# Reading a minibinder interface on thioredoxin

The landmark of this site on thioredoxin is a phenylalanine on a β-strand, with target helices alongside it. The binder is an 81-residue minibinder that meets this surface with two helices.

Target sequence: MSSTVELTKENFDQTVTENEFVLIDFWASWCGPCRQFAPVYEKAAEENPDLVFGKIDTEAQPELAQAFGIQSIPTLMIVRDQVAVFAQPGALPEAALTDVIGQARKLDMDEVRKSVAEQQAQQGE

Starting binder: SEEMRRLVKDYMEAFIEYQLDMRKAANELRRARRRKRRSGGRARRRYARLEREVLDYMRSLRRAHREYQDYFQRELERLAQ

Modelled complex:
Amino acid sequence: MSSTVELTKENFDQTVTENEFVLIDFWASWCGPCRQFAPVYEKAAEENPDLVFGKIDTEAQPELAQAFGIQSIPTLMIVRDQVAVFAQPGALPEAALTDVIGQARKLDMDEVRKSVAEQQAQQGE
Amino acid sequence: SEEMRRLVKDYMEAFIEYQLDMRKAANELRRARRRKRRSGGRARRRYARLEREVLDYMRSLRRAHREYQDYFQRELERLAQ
Repeated sequence: MSSTVELTKENFDQTVTENEFVLIDFWASWCGPCRQFAPVYEKAAEENPDLVFGKIDTEAQPELAQAFGIQSIPTLMIVRDQVAVFAQPGALPEAALTDVIGQARKLDMDEVRKSVAEQQAQQGE
Repeated sequence: SEEMRRLVKDYMEAFIEYQLDMRKAANELRRARRRKRRSGGRARRRYARLEREVLDYMRSLRRAHREYQDYFQRELERLAQ
């Protein structure tokens, strides 16, 4: 049983709308470092069952990769409340991924949402 | 470690600020392009200059963020060992 969810252009929007905290691993089967990162990511998914761990196969989903400007893989992205709060290319070591998740959990999302809302109001609506 | 936690926290705050700055610049770009399409003569040239200035600003934001991202990666690897 996989603790991770395949994300596609068909289910991406619903996934990030319905879940307040989504991680995304952008990967491809030909990518050696992606294969090294996969078990680290899957272990983190098992250890954090309250979070959604998604995976985007960039070969199968080129439109999603392009929409997020993915230029190298693996890339880890974190989306909270539909806001990208982290994006980093490169395979992260387990200790680093653990700390990244911990800090993402500690973010003051009321403050983040306020900043986004203020910026959108200034854009002229 | 506490050093790693601070590094990650600072990076996430900077990443969010970068996202907000890019969104603001993208809106300014869209507005400048719309004005340019609806203008002629001197006004069109003025909006074309504004468009170029916003594009240059966006490029500088991306470059600065890439530099921070590279720094973050190096420090993250150093501290994780």

That phenylalanine is target F86, and binder Y11, M12, F15 and F72 start out gathered around it. Each variant is made from the incumbent, meaning the best design so far. Every gain, loss and tie below is a computational estimate, and the structures too are computed rather than measured.

## 1. R23N

R23N matches the incumbent in predicted binding. On binder helix 1, R23 only grazes target V116, Q119 and Q123, and the shorter asparagine grazes Q119 alone. The arginine seems to contribute little that could be lost. Binder Q19 picks up packing and a hydrogen bond at target A84, to no net benefit, and the starting design stays.

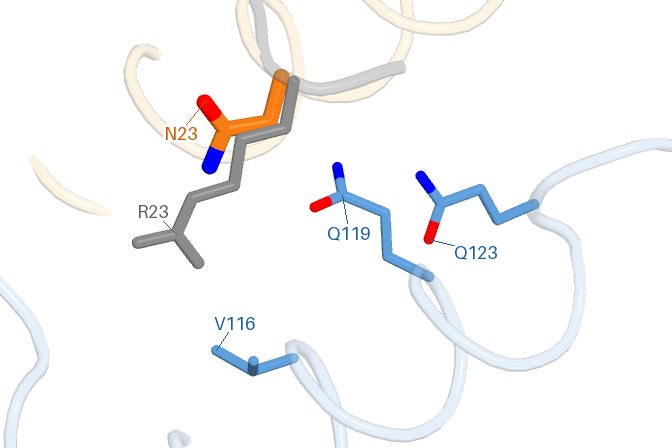
R23N beside target V116, Q119 and Q123, with the old side chain gray, the new one orange and target residues blue. Throughout, dashed lines are the polar contacts of just the one model drawn; a bond that most other predictions lack is treated as absent in the text.

## 2. M12I/Q19M

Relative to the incumbent, M12I/Q19M is predicted to bind better. Both positions are on helix 1. M12 lies against target F86, V100, Q103, A104 and L107, and the branched isoleucine keeps F86, Q103 and L107. Position 19 just brushes target A84 before and after.

Elsewhere, binder M4 reaches target A95, binder K9 meets target Q103, and binder Q73 hydrogen-bonds to the backbone of target A91. The whole binder may be seating better, though neither mutation can be credited alone. Both carry forward.

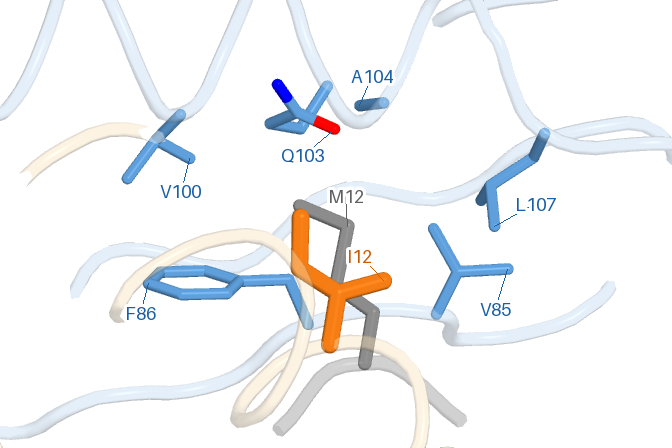
M12I among target V85, F86, V100, Q103, A104 and L107.

## 3. Q69L

Computationally, the binder carrying Q69L compares unfavorably with the incumbent. From helix 2, Q69 hydrogen-bonds to the backbone of target A87, has a backbone hydrogen bond with Q88, and rests against Q88 and P89. Leucine keeps only the P89 contact, and binder Y11 also loses its bond to target Q88.

An exposed strand backbone offers polar groups that an amide can pair with and a hydrocarbon cannot, which likely explains the drop. Q69 stays.

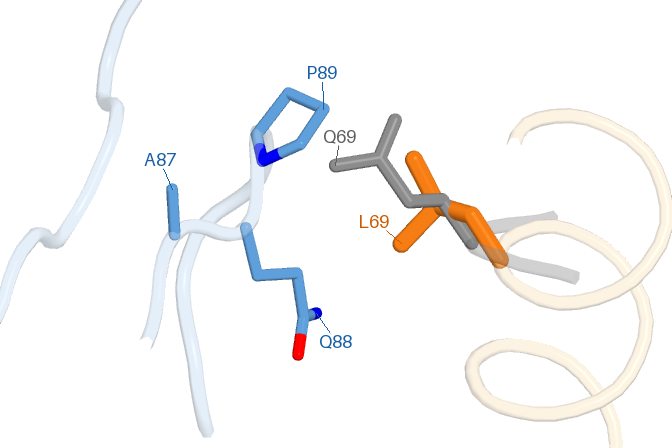
Q69L next to target A87, Q88 and P89.

## 4. I16Q/N27D

The pair I16Q/N27D underperforms the incumbent in the prediction. On helix 1, I16 sits against target V85 and L107, which glutamine only skims. Farther along, D27 still touches target Q123 but lacks the hydrogen bond N27 makes there. Binder L20 also lets go of target Q119.

Putting a polar group on a hydrophobic patch is a plausible cost, as is removing the amide donor at 27. This variant cannot separate them, and neither is kept.

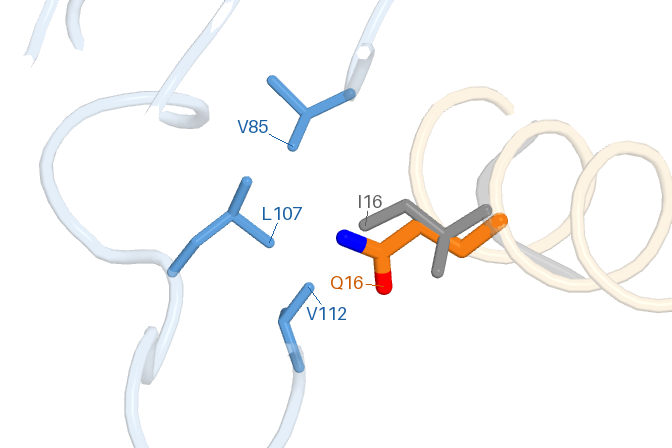
I16Q with target V85, L107 and V112.

## 5. K9Y

Relative to the incumbent, K9Y is expected to bind worse. The helix 1 lysine lies against target Q103, while tyrosine hardly reaches it, and binder I12 loses contact with target F86. A rigid ring may fit this spot less readily than a flexible chain, disturbing the packing nearby. K9 remains.

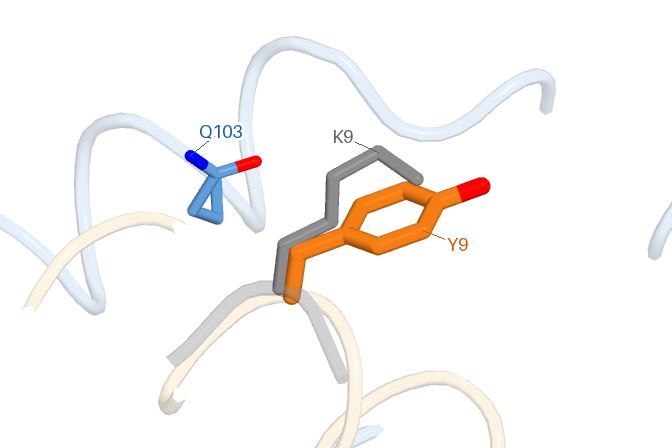
K9Y beside target Q103.

## 6. V8L

Computationally, the binder carrying V8L binds far less favorably than the incumbent. V8, on helix 1, nestles against target D99, V100 and Q103. Leucine keeps D99 and V100 but loses Q103. Its neighbors suffer too: binder M4 comes off target A95 and A96, and binder K9 comes off Q103.

The likely reading is a tight helix-to-helix fit, where even one extra carbon props the surfaces apart. Valine is retained.

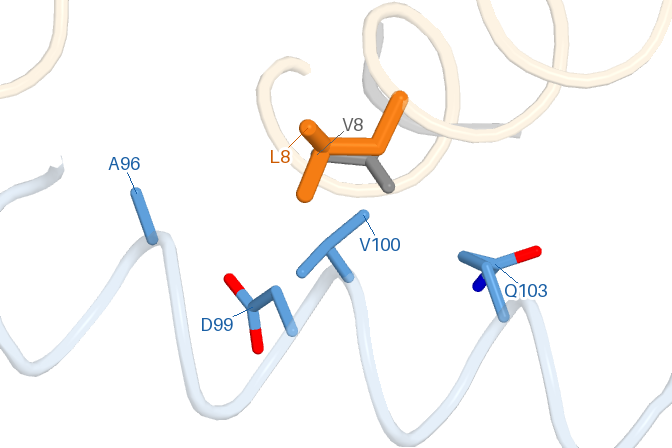
V8L against target A96, D99, V100 and Q103.

## 7. R5E/R23Q

In predicted standing, R5E/R23Q is about level with the incumbent. Near the start of helix 1, R5 has only glancing contact with target D99 and Q103, and glutamate puts a negative charge close to D99. Position 23 stays marginal, with glutamine brushing target Q119 and Q123.

Neither the like charges nor the loss of binder M4's contact with target A95 shows up as a net penalty, perhaps because both lie at the rim. The incumbent is unchanged.

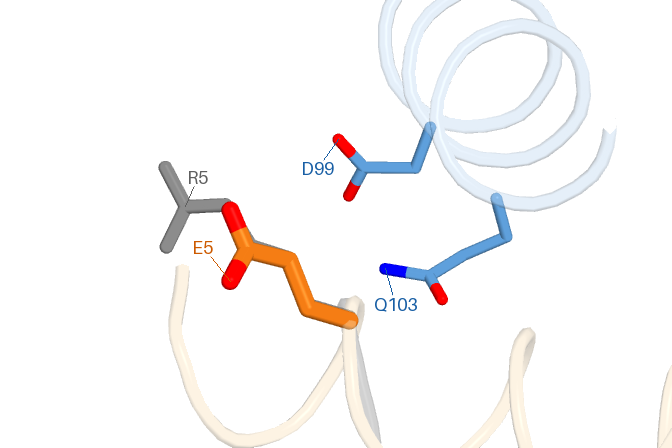
R5E near target D99 and Q103.

## 8. I12L

Relative to the incumbent, I12L is predicted to bind about the same. Leucine holds target F86 and Q103 but gives up L107. Along helix 1, I16 gains target V112, R30 gains target Q123, and N27 moves its hydrogen bond from target Q123 to the Q119 backbone. Position 12 appears to accept either aliphatic shape. Isoleucine stays.

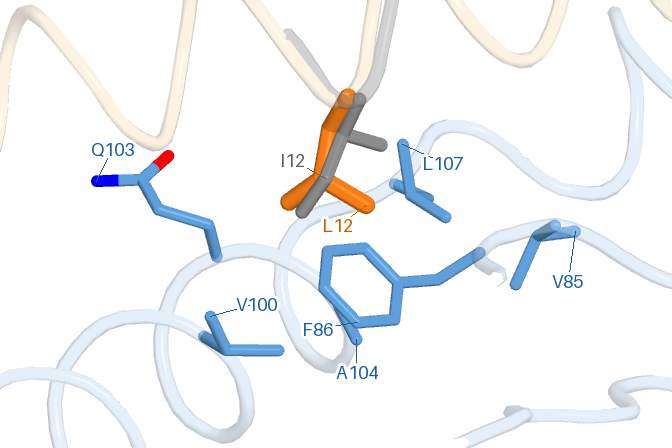
I12L among target V85, F86, V100, Q103, A104 and L107.

## 9. R31H/Q69F

Computationally, the binder carrying R31H/Q69F fares far worse than the incumbent. On helix 1, R31 only skirts target Q122, Q123 and E125, and histidine makes no lasting contact. F69 still lies on target Q88 and P89, but without glutamine's hydrogen bonds. Nearby, binder F72 leaves target F86, and binder Q73 loses its bonds to target Q88 and A91.

Given Q69L, position 69 is the stronger suspect, although R31H is not tested alone. Both are dropped.

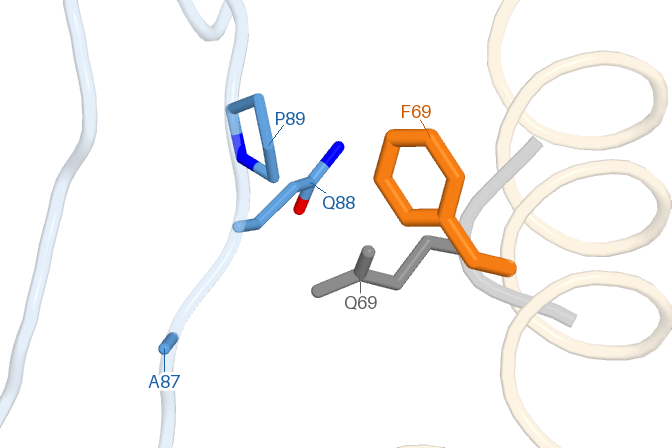
Q69F beside target A87, Q88 and P89.

## 10. R23E/Q73T

The pair R23E/Q73T falls behind the incumbent in predicted binding. E23 makes firmer contact with target Q119 than arginine does, while binder L20 loses its hold on that residue. On helix 2, threonine preserves Q73's hydrogen bond to target Q88 but not the one to the A91 backbone.

Threonine may be too short to span both partners, but the charge reversal at 23 could also matter. Neither carries forward.

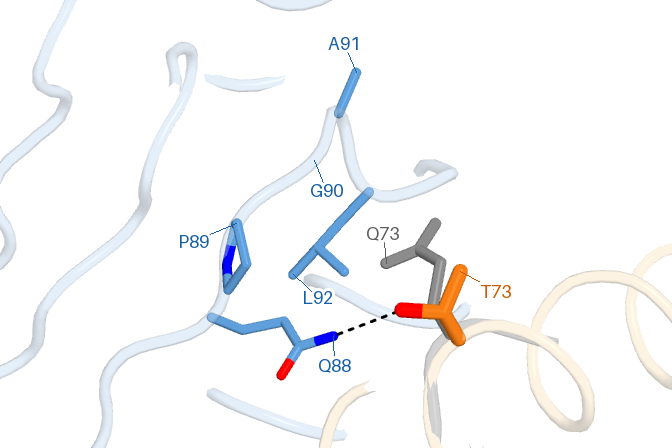
Q73T with target Q88, P89, G90, A91 and L92.

## 11. R35P

Relative to the incumbent, R35P is expected to bind about equally well. R35, far along helix 1, scarcely meets target E125, and proline has no stable target contact. Binder N27 loses its hydrogen bond to target Q123. Proline usually disrupts a helix, so the tolerance probably reflects distance from the center of the interface. The mutation is not kept.

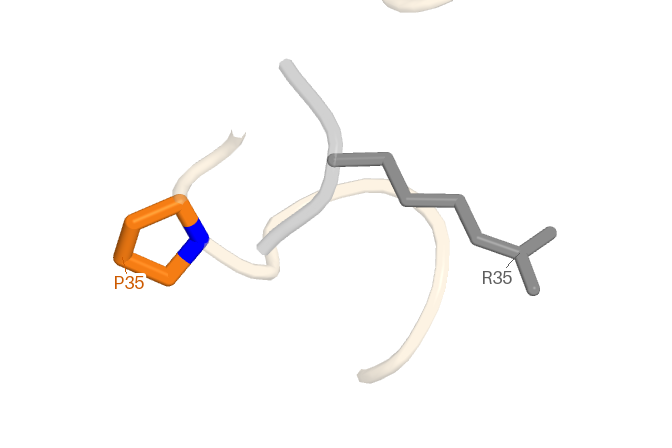
R35P, with the old binder laid onto the new pose and no target residue close enough to draw.

## 12. F15R/F72N

Computationally, the binder carrying F15R/F72N compares very poorly with the incumbent. F15 on helix 1 covers target A84, V85, F86 and A87, while F72 on helix 2 touches F86 and Q88. The variant cannot be placed reliably on the target, so its new contacts are unknown.

Swapping both rings for charged or polar groups presumably strips the hydrophobic cover from the strand, though each mutation's share is unresolved. Both phenylalanines stay.

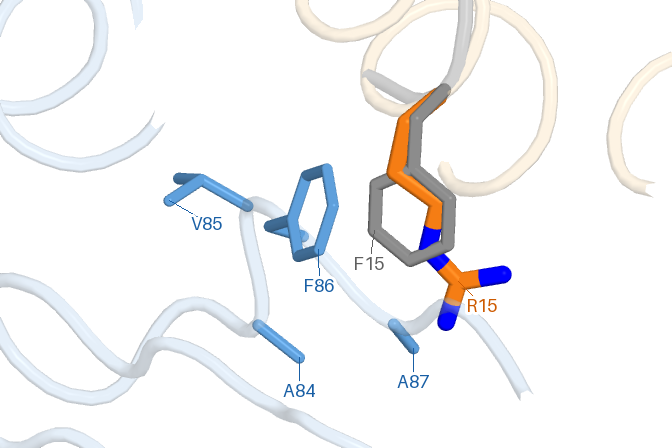
F15R with target A84, V85, F86 and A87.

## 13. R23M

R23M outperforms the incumbent in the prediction. Where arginine grazes target V116, Q119 and Q120, methionine settles onto Q119. Binder N27 shifts its hydrogen bond from target Q123 to the Q119 backbone, and binder L20 releases Q119.

Contact alone may not be the explanation, since E23 also reaches Q119. With asparagine and glutamine showing no gain in their variants, a reasonable inference is that a long, nonpolar chain suits this spot. R23M joins the incumbent.

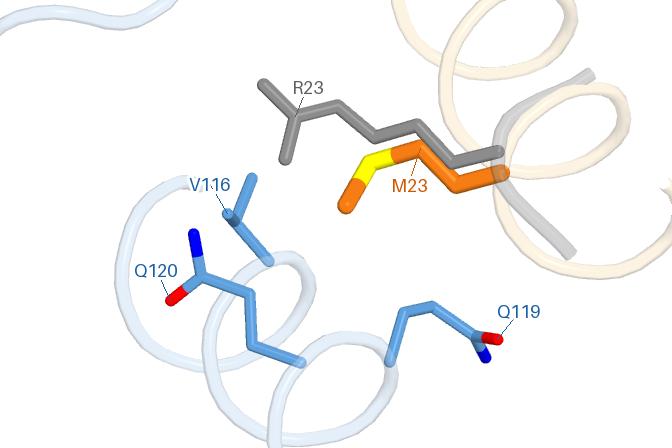
R23M beside target V116, Q119 and Q120.

## 14. R30S/Q69Y

Relative to the incumbent, R30S/Q69Y is predicted to bind far worse. On helix 1, serine gives up R30's faint contact with target Q123. Y69 rests on target Q88 and P89 and hydrogen-bonds to the P89 backbone, but glutamine's bonds to A87 and Q88 disappear.

As in the Q69F variant, binder F72 loses target F86 and binder Q73 loses its bonds to target Q88 and A91. The repetition suggests that a ring at 69 unsettles helix 2, though a cost from R30S cannot be excluded. Neither is kept.

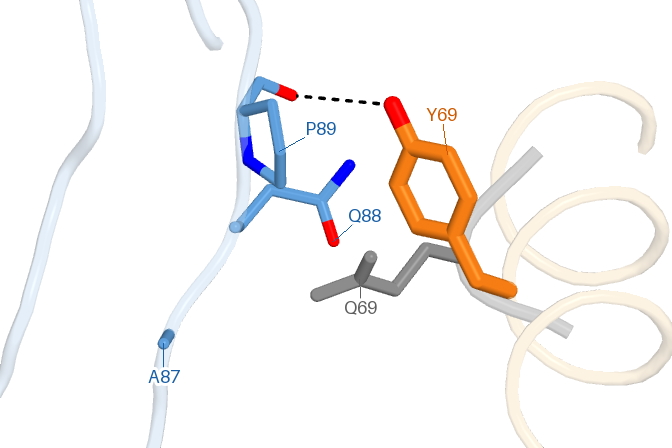
Q69Y next to target A87, Q88 and P89.

## 15. K24H

Computationally, the binder carrying K24H binds comparably to the incumbent. The helix 1 lysine lightly touches target Q119, and histidine is just as tentative with Q119 and Q122. No other contacts shift, as one would expect of a peripheral position. K24 stays.

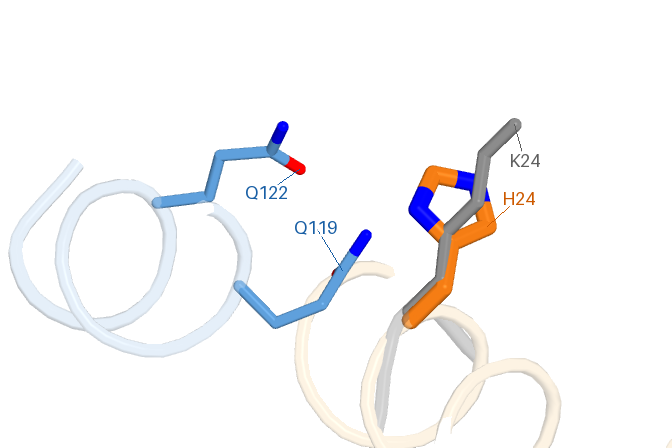
K24H near target Q119 and Q122.

## 16. L76A

In predicted standing, L76A comes out ahead of the incumbent. On helix 2, L76 presses on target A96, whereas alanine only brushes P93 and A96. Binder Y11 gains packing against target Q88 and binder R31 against target E125, while binder Q73 loses its hydrogen bond to Q88.

The local contacts do not explain the gain, though a smaller side chain may let the binder settle differently. L76A is kept.

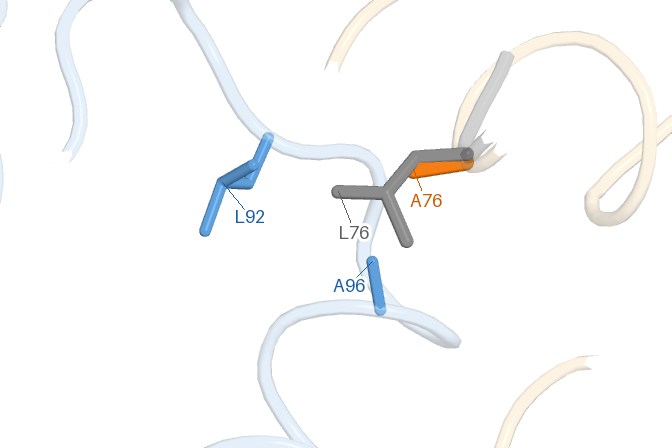
L76A beside target L92 and A96.

## The resulting design and what the target wants

The best design overall is variant 16, which carries M12I/Q19M/R23M/L76A. It is predicted to bind far better than the start, with a confidently modelled interface.

Final binder: SEEMRRLVKDYIEAFIEYMLDMMKAANELRRARRRKRRSGGRARRRYARLEREVLDYMRSLRRAHREYQDYFQREAERLAQ

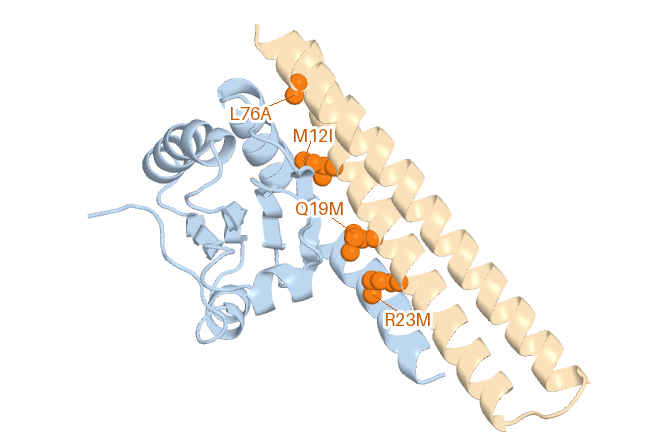
The final complex, with the target pale blue, the binder pale orange and side chains that differ from the start as orange spheres.

The predictions favor hydrophobic cover over target V85, F86 and L107, supplied by aromatic Y11 and F15, isoleucine or leucine at 12, and isoleucine at 16. Binder F72 sits alongside on target Q88. They also favor polar partners for the target's exposed backbone: binder Y11 and Q69 bond to A87, and binder Q73 to A91. Among the residues tried, the preferred ones are a compact valine at binder position 8, lysine at 9, methionine at 23 and a small alanine at 76.

The predictions argue against leucine at 8, tyrosine at 9, leucine or a ring in place of Q69, and replacing F15 and F72 together with polar residues. I16Q and Q73T also deserve caution, though each appears only in a pair. Binder positions 5, 24 and 35 look tolerant of the changes tried.